Target, a NAD-dependent epimerase/dehydratase family protein from Pseudomonadaceae (possibly one domain of it): MRILLVGAGGFIGRHLHAALRAASHRVLASARRPDPAAPGDWCRLDLAELARDPQAFVWPEGVELVINAAGLLSTDGKQLHEVQHRGACALFELAAAHGARVLQISALGAEP
Starting binder, an antibody Fv with its VH and VL each numbered sequentially from its first residue: VH: EVQLVESGGGLVQPKGSLKLSCAASGFTFSKYFMNWVRQAPGKGLEWVARIQTKKKSYVTYYADSVKDRFTISRDDSQSMLYLQMNNLKTEDTAMYYCVRGHFNYWGQGTSVTVSS VL: DIQMTQSPASLSASVGETVTITCRASGNESGSYAWFQQKQGKSPQLLVYNAYGLRDGVPSRFSGSGSGTQYSLKINSLQPEDFGSYYCQHLSSSSATFGGGTKLEIK

In silico complex, binder last:
Amino acid sequence: MRILLVGAGGFIGRHLHAALRAASHRVLASARRPDPAAPGDWCRLDLAELARDPQAFVWPEGVELVINAAGLLSTDGKQLHEVQHRGACALFELAAAHGARVLQISALGAEP
Amino acid sequence: EVQLVESGGGLVQPKGSLKLSCAASGFTFSKYFMNWVRQAPGKGLEWVARIQTKKKSYVTYYADSVKDRFTISRDDSQSMLYLQMNNLKTEDTAMYYCVRGHFNYWGQGTSVTVSS
Amino acid sequence: DIQMTQSPASLSASVGETVTITCRASGNESGSYAWFQQKQGKSPQLLVYNAYGLRDGVPSRFSGSGSGTQYSLKINSLQPEDFGSYYCQHLSSSSATFGGGTKLEIK
């Protein structure tokens, strides 16, 4: 299964990335600033940029599942929530247009 | 398989007009925004124009170098992309490529020469 | 629109060497960055998308990197088939801008 993991550089995202790779899933990890030394396949994705210009992001071929783990902690919570919501909506619309399922990770574990 | 085939290039005099066509096959043409890119002999790549899908109201965008002289259009029922080029200049001499969406598929190009 | 300043304009290297091509964007605008290869007489081909993503079928010796206004394409262990021209690109929903190109010649 080809998985796009958004926010793979964050606290939760790093743990998900390692677990998915250990389970032998084919993961394309993404972050605003990928670490070139980090293991696995990476691309750059910034949800704020995606919200402003969703068609500038090149959809990776063969993605079947998108997991969004981005933006779960911030010192500017209000602005982060607005950006993450608009970015997540843009991400979900792109995923739907390409036939991929979406999982949104919640920091407080609740119902979406 | 995705195919993009350009046609309509040729020799034309300055201030003349020419219309390029691109026949698309192997994908659902109407779902993709489309571009024209050109390359003058011995030079680099220059993006020329883009046309959006019907869902985005066929919005068009142009490079400043061709604005008001070139018109991009599409016919989704025939899977065709067009570039109408008016008031041609010698600096418009180039290979013109039909390019799908995020630039992952390119045609082989059609040559346009603007010369006296 | 973003201008892309690509360097070097030309580069000679031997098979087996590692080379790096760089691009600088004129501003830190939203959008995505890509790298293209063009062999003489052929259409350009996408190598790298979204700055880091390698297109399927592209050898793993190619890699893209960068952030902000600085982007690079690295080619490890050059092969004879790698010669040609390389272009960086900034892409937005309303435009695209290519760098001036780098001609890579194999010694």
């Amino acid at each position: 299964m080809r998985i796009l993991l958004v926010g793979a550089g964050g606290f939760i995202g790093r743990h998900l990335h390692a677990a998915l790779r250990a389970a032998s899933h084919r993961v394309l990890a993404s972050a605003r600033r990928p670490d070139p030394a980090a293991p696995g396949d990476w691309c750059r994705l910034d949800l704020a940029e995606l919200a402003r210009d969703p068609q500038a992001f090149v959809w990776p071929e063969g993605v079947e599942l998108v997991i969004n783990a981005a933006g779960l902690l911030s010192t500017d919570g209000k602005q982060l929530h607005e950006v993450q919501h608009r970015g997540a909506c843009a991400l979900f619309e792109l995923a739907a247009a390409h036939g991929a399922r979406v999982l949104q990770i919640s920091a407080l574990g609740a119902e979406p | 398989e995705v195919q993009l085939v350009e046609s309509g290039g040729g020799l034309v005099q300055p201030k003349g007009s020419l219309k390029l066509s691109c026949a698309a096959s192997g994908f659902t043409f109407s779902k993709y925004f489309m571009n024209w890119v050109r390359q003058a002999p011995g030079k680099g790549l220059e993006w020329v124009a883009r046309i959006q899908t019907k869902k985005k109201s066929y919005v068009t965008y142009y490079a400043d170098s061709v604005k008001d002289r070139f018109t991009i259009s599409r016919d989704d029922s025939q899977s065709m992309l067009y570039l109408q080029m008016n008031n041609l200049k010698t600096e418009d001499t180039a290979m013109y490529y039909c390019v799908r969406g995020h630039f992952n598929y390119w045609g082989q190009g059609t040559s346009v020469t603007v010369s006296s | 629109d973003i201008q892309m300043t690509q360097s070097p304009a030309s580069l000679s290297a031997s098979v087996g060497e590692t080379v790096t091509i760089t691009c600088r964007a004129s501003g830190n605008e939203s959008g995505s960055y890509a790298w293209f290869q063009q062999k003489q007489g052929k259409s350009p081909q996408l190598l790298v998308y979204n700055a880091y993503g390698l297109r399927d079928g592209v050898p793993s010796r190619f890699s893209g990197s960068g952030s902000g206004t600085q982007y690079s394409l690295k080619i490890n262990s050059l092969q004879p088939e790698d010669f040609g021209s390389y272009y960086c690109q900034h892409l937005s929903s309303s435009s695209a801008t290519f760098g001036g190109g780098t001609k890579l010649e194999i010694k």

Every structure and every binding outcome described here is computed; none is measured.

## VH N104F

What does the change VH N104F do to binding?

Prediction: Nothing notable; modelled binding holds steady, and the running best stays as it is. N104 sits in CDR-H3, where it only grazes target E61. In the mutant, F104 packs against target V58 and E61. The aromatic ring covers more of the target than asparagine does, yet gains no polar contact there, which may be why the extra packing brings no predicted benefit.

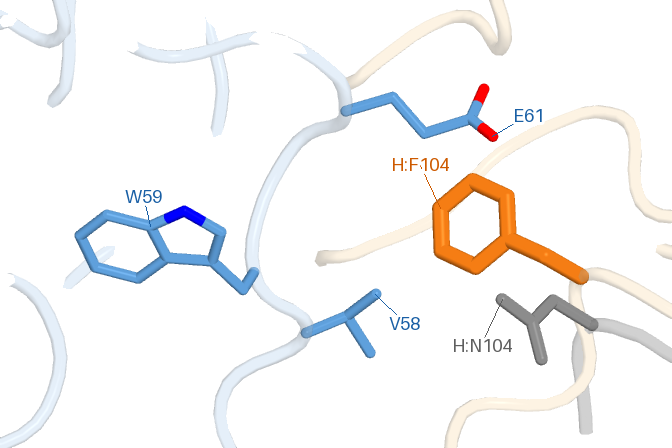
VH N104F beside target V58, W59 and E61, with the old side chain in gray, the new one in orange and the target's residues in blue. Dashes in these pictures mark polar contacts in a single prediction; a bond that most other predictions lack is treated as absent in the text.

## VL S92T

Does VL S92T compromise binding relative to the running best?

Prediction: No, it's an improvement in computed binding, and T92 is carried forward. Residue 92 lies in CDR-L3 and makes only slight contact with target D53 and A56, both before and after the change. Threonine keeps serine's hydroxyl and adds a methyl group. Elsewhere, VH H102 loses a side-chain H-bond to the backbone of target F57, which would not suggest a gain. The contacts do not explain this result.

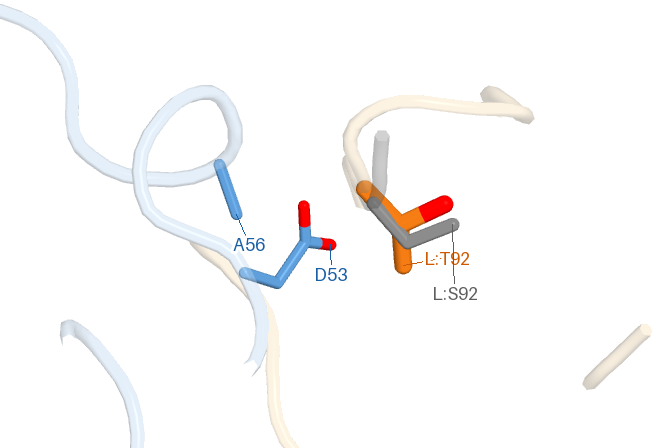
VL S92T beside target D53 and A56.

## VL S30G

Could you kindly advise me whether VL S30G weakens or strengthens the grip of this binder on the target?

Prediction: Neither; the modelled grip is essentially unchanged, and S30 stays in the running best. In CDR-L1, S30 packs against target E49. Glycine has no side chain, so G30 makes only slight contact with E49. The serine side chain is small to begin with, so its packing probably contributes little.

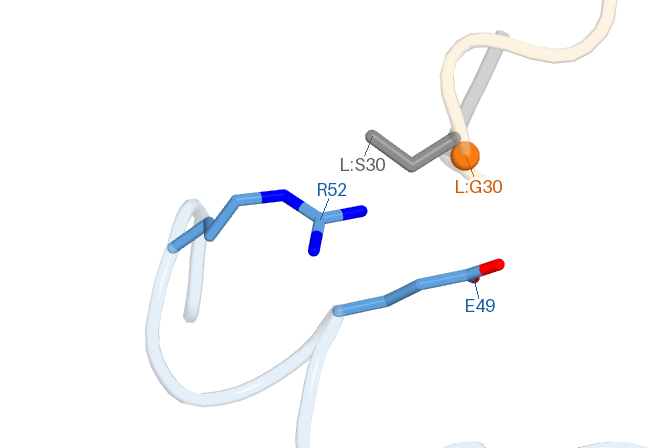
VL S30G beside target E49 and R52.

## VL R55A

Would the binder bind better or worse after VL R55A?

Prediction: Worse, apparently, by the computed ranking, so R55 stays. This CDR-L2 residue has no lasting contact with the target as arginine or as alanine. The visible losses are elsewhere: VH F33 no longer packs against target Q55, and the neighboring VL D56 loses its salt bridge with target R2. One inference is that R55 supports the interface indirectly, though the contacts do not show how.

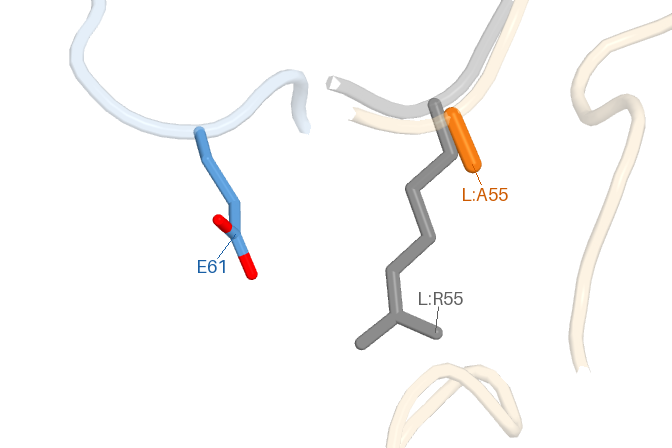
VL R55A beside target E61.

## VH F33D

Where does the VH F33D mutant land relative to the running best?

Prediction: Below it in modelled binding, so the change is dropped. F33, in CDR-H1, packs its aromatic ring against target Q55. D33 is smaller and charged, and scarcely meets Q55 at all. VH K56 moves in to pack against Q55 and H-bond to it, but this does not rescue the mutant. The likely cost is the loss of a broad, nonpolar ring from this spot.

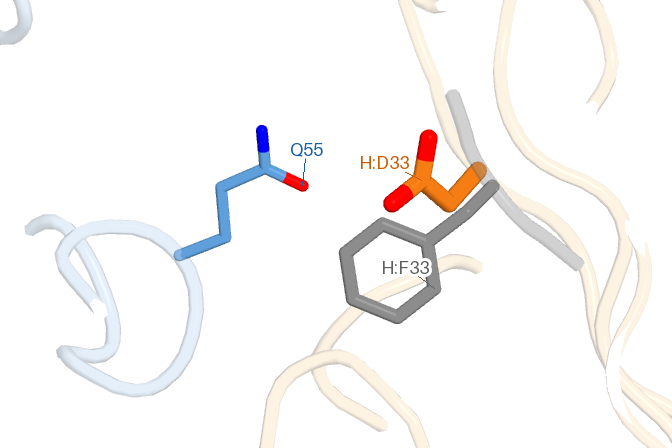
VH F33D beside target Q55.

## VL S93R

Say whether VL S93R hurts or helps the binder's binding to the target.

Prediction: Hurts, and by a large margin in the computed ranking; S93 is kept. In CDR-L3, S93 bonds to target D53 twice over, through its backbone and through its side chain. R93 keeps the backbone H-bond and packs against D53, but the side-chain H-bond is gone. VH H102 gains packing and an H-bond at target F57, without making up the deficit. Arginine's positive charge might seem suited to D53, yet no salt bridge appears; its bulk probably fits poorly where a small serine sat.

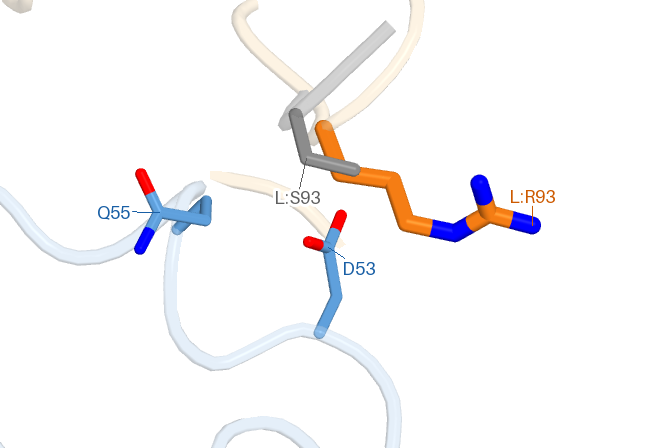
VL S93R beside target D53 and Q55.

## VH H102R

What does the change VH H102R do to binding?

Prediction: It weakens modelled binding severely, so H102 remains. In the running best, this CDR-H3 histidine H-bonds through its side chain to the backbone of target Q55 and packs against target V58. R102 keeps both contacts, adds an H-bond to the backbone of F57 and also packs against Q55. By contacts alone the mutant looks richer, so they do not explain its fall. Arginine's greater length and full positive charge may carry a cost that a contact list misses.

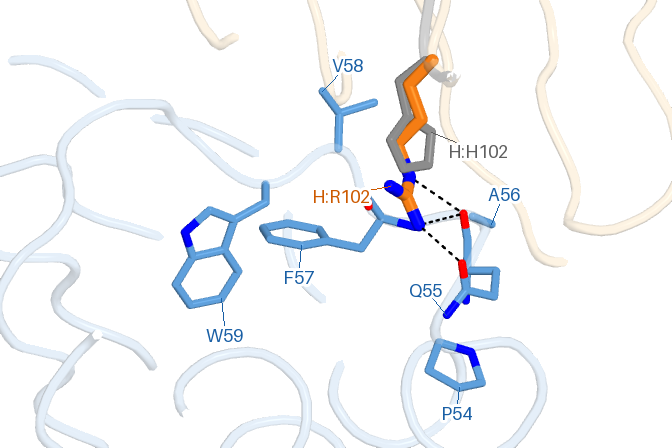
VH H102R beside target P54, Q55, A56, F57, V58 and W59.

## VH N104Y

Does VH N104Y compromise binding relative to the running best?

Prediction: No, it's an improvement in computed binding, and Y104 joins the running best. N104 only grazes target E61. Y104 packs against target V58 and E61, and its side chain H-bonds to the backbone of W59. Around it, VH H102 gains an H-bond to the backbone of F57, VH Y105 gains one to E61, and VL D56 no longer sits close to the like-charged E61. Phenylalanine at this position packs similarly but only holds level against an earlier running best, so tyrosine's hydroxyl is a plausible source of the difference.

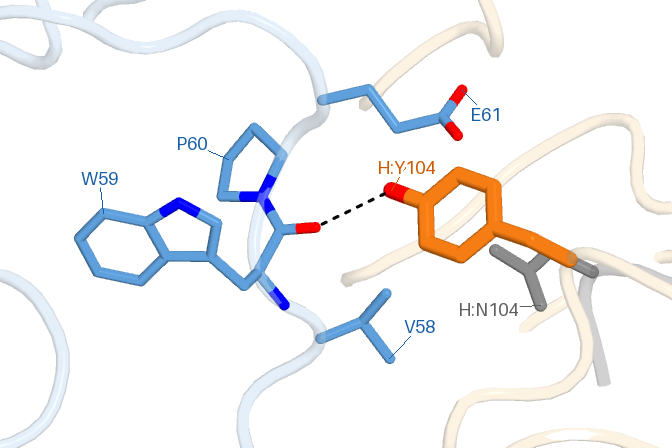
VH N104Y beside target V58, W59, P60 and E61.

## VH Q52T

Could you kindly advise me whether VH Q52T weakens or strengthens the grip of this binder on the target?

Prediction: Neither; the modelled grip is about the same, and Q52 stays. In CDR-H2, Q52 H-bonds to target Q55. T52 is shorter and holds no steady contact with the target. Meanwhile VH H102 gains an H-bond to the backbone of target W59, which may offset the loss.

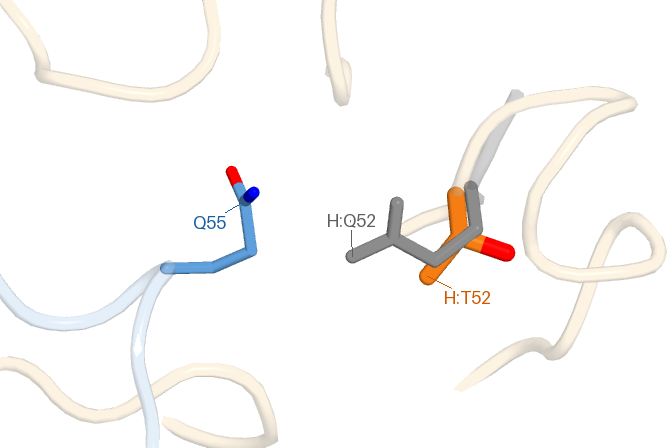
VH Q52T beside target Q55.

## VL Y52F

Would the binder bind better or worse after VL Y52F?

Prediction: Neither; computed binding should be similar, and Y52 is retained. This CDR-L2 tyrosine packs against target P34, C43 and R44, and F52 packs against the same three. The change removes only a hydroxyl, which makes no listed H-bond to the target, so the ring probably does most of the work here.

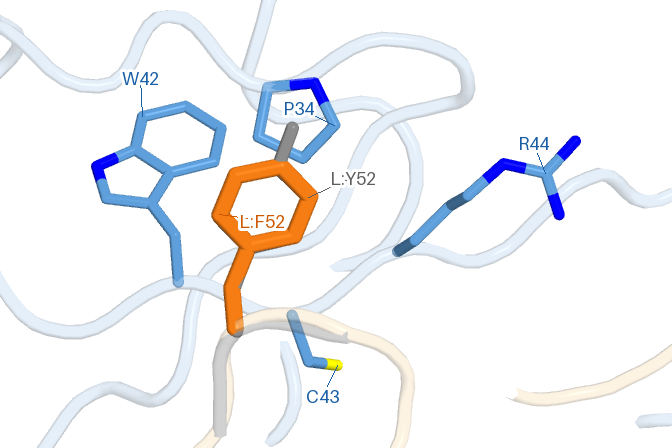
VL Y52F beside target P34, W42, C43 and R44.

## VL Y52D

Where does the VL Y52D mutant land relative to the running best?

Prediction: Far below it in modelled binding, so Y52 stays. D52 still packs against target P34 and C43, and its side chain gains an H-bond to the backbone of R44, but the packing against R44 disappears. The new polar contact does not compensate. The inference that fits both changes tried here is that this spot relies on an aromatic ring, which phenylalanine keeps and aspartate lacks.

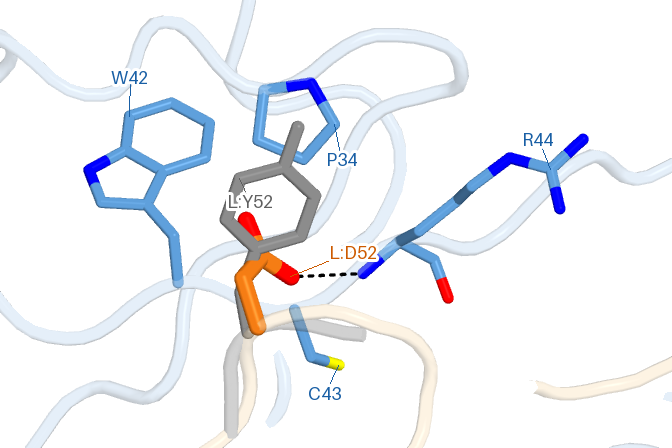
VL Y52D beside target P34, W42, C43 and R44.

## VL G31F

Say whether VL G31F hurts or helps the binder's binding to the target.

Prediction: Hurts, in the computed ranking, and G31 is kept. In CDR-L1, G31 makes only light contact with target R44, E49 and A56. F31 packs against target E49, L50, A56 and F57, while neighboring VL S30 loses its own packing against E49. More contact does not mean a better predicted binder here; the large ring may crowd a place that suits glycine.

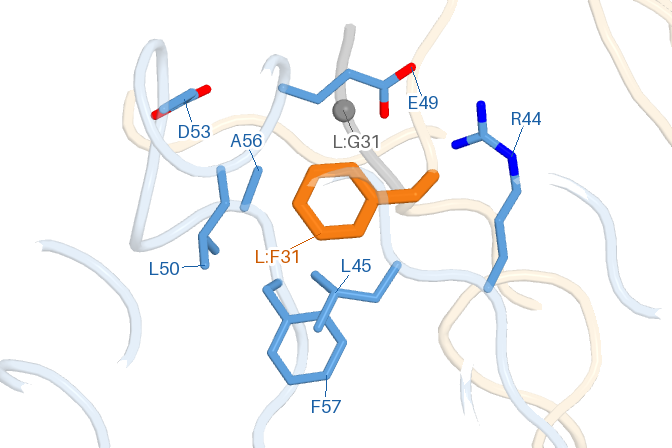
VL G31F beside target R44, L45, E49, L50, D53, A56 and F57, with the old binder laid onto the new pose.

## VL N50V

What does the change VL N50V do to binding?

Prediction: It weakens modelled binding severely, so N50 remains. In CDR-L2, N50 packs against target C43, F57 and V58, shares a backbone-to-backbone H-bond with R44, and uses its side chain to H-bond to the backbone of V58. The mutant has no reliably modelled placement, so its contacts cannot be compared. Valine's side chain cannot form H-bonds, so losing asparagine's polar group is a likely part of the problem.

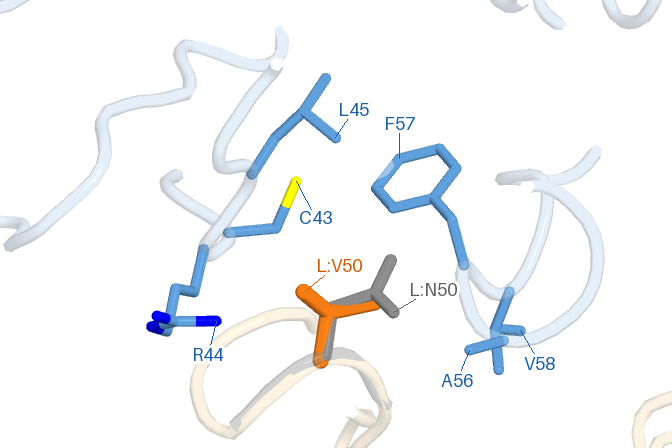
VL N50V beside target C43, R44, L45, A56, F57 and V58, with the mutant laid onto the earlier design's pose.

## VL D56E

Does VL D56E compromise binding relative to the running best?

Prediction: No, it matches it in computed binding, and D56 stays. In CDR-L2, D56 forms a salt bridge with target R2; E56 forms one with target R26 instead. Both side chains are negatively charged, and either arginine can serve as partner, which probably explains why the extra length matters little.

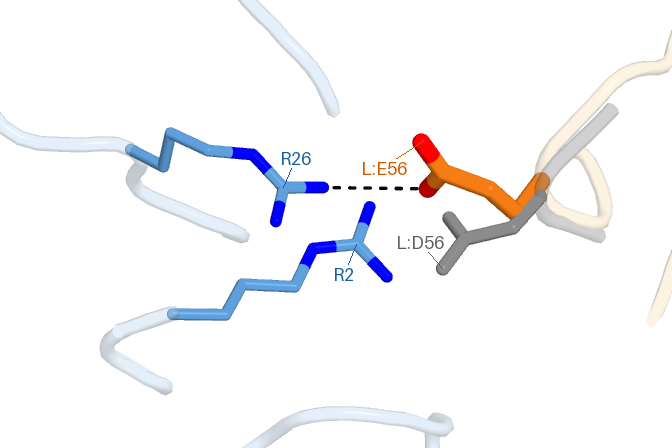
VL D56E beside target R2 and R26.

## VL G53A

Could you kindly advise me whether VL G53A weakens or strengthens the grip of this binder on the target?

Prediction: Strengthens it, by the computed ranking, and A53 is carried forward. In CDR-L2, G53 shares a backbone-to-backbone H-bond with target W42. A53 keeps that bond and also packs against target C43. Alanine adds just one methyl group, which seems to gain contact without disturbing what is already there.

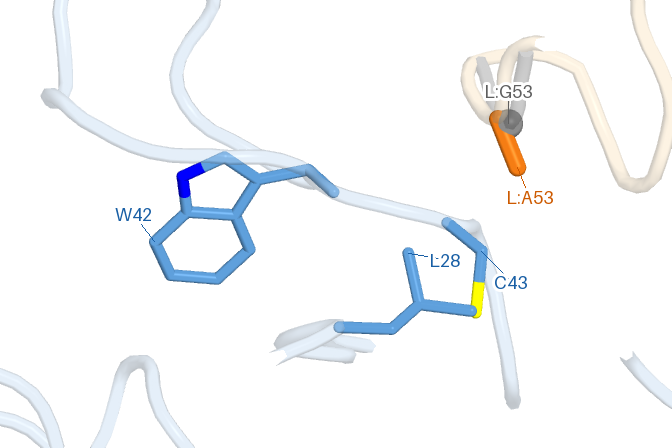
VL G53A beside target L28, W42 and C43.

## The overall best

Which design leads after all these changes? The one carrying VL S92T/VH N104Y/VL G53A, which is predicted to bind far better than the starting binder.

Best design, VH and VL: VH: EVQLVESGGGLVQPKGSLKLSCAASGFTFSKYFMNWVRQAPGKGLEWVARIQTKKKSYVTYYADSVKDRFTISRDDSQSMLYLQMNNLKTEDTAMYYCVRGHFYYWGQGTSVTVSS VL: DIQMTQSPASLSASVGETVTITCRASGNESGSYAWFQQKQGKSPQLLVYNAYALRDGVPSRFSGSGSGTQYSLKINSLQPEDFGSYYCQHLTSSSATFGGGTKLEIK

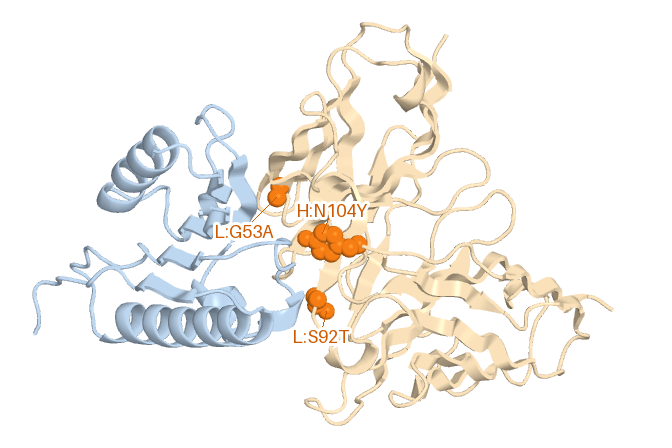
The whole complex of the best design, with the target in pale blue, the binder in pale orange and the side chains that differ from the start as orange spheres.

## What this target wants

What do the predictions favor in a binder for this target? On VL, they favor an aromatic ring at 52 against P34, C43 and R44, with or without a hydroxyl, and not aspartate. They favor asparagine over valine at 50, an acid of either length at 56 facing R2 and R26, and small residues at 53 and 93: alanine gains at 53, while arginine costs heavily at 93. Glycine is preferred to phenylalanine at 31, and arginine to alanine at 55, though its role looks indirect. Threonine helps at 92 for reasons the contacts leave open.

On VH, the predictions favor tyrosine at 104, where it can both pack and H-bond near V58, W59 and E61; phenylalanine only holds level. They favor phenylalanine over aspartate at 33, against Q55, and histidine over arginine at 102.

Positions 52 on VH and 30 on VL look more forgiving, since threonine and glycine, respectively, make little predicted difference there. The broader caution is against judging by contact alone: VH H102R and VL G31F both add contacts, and both are predicted to bind worse.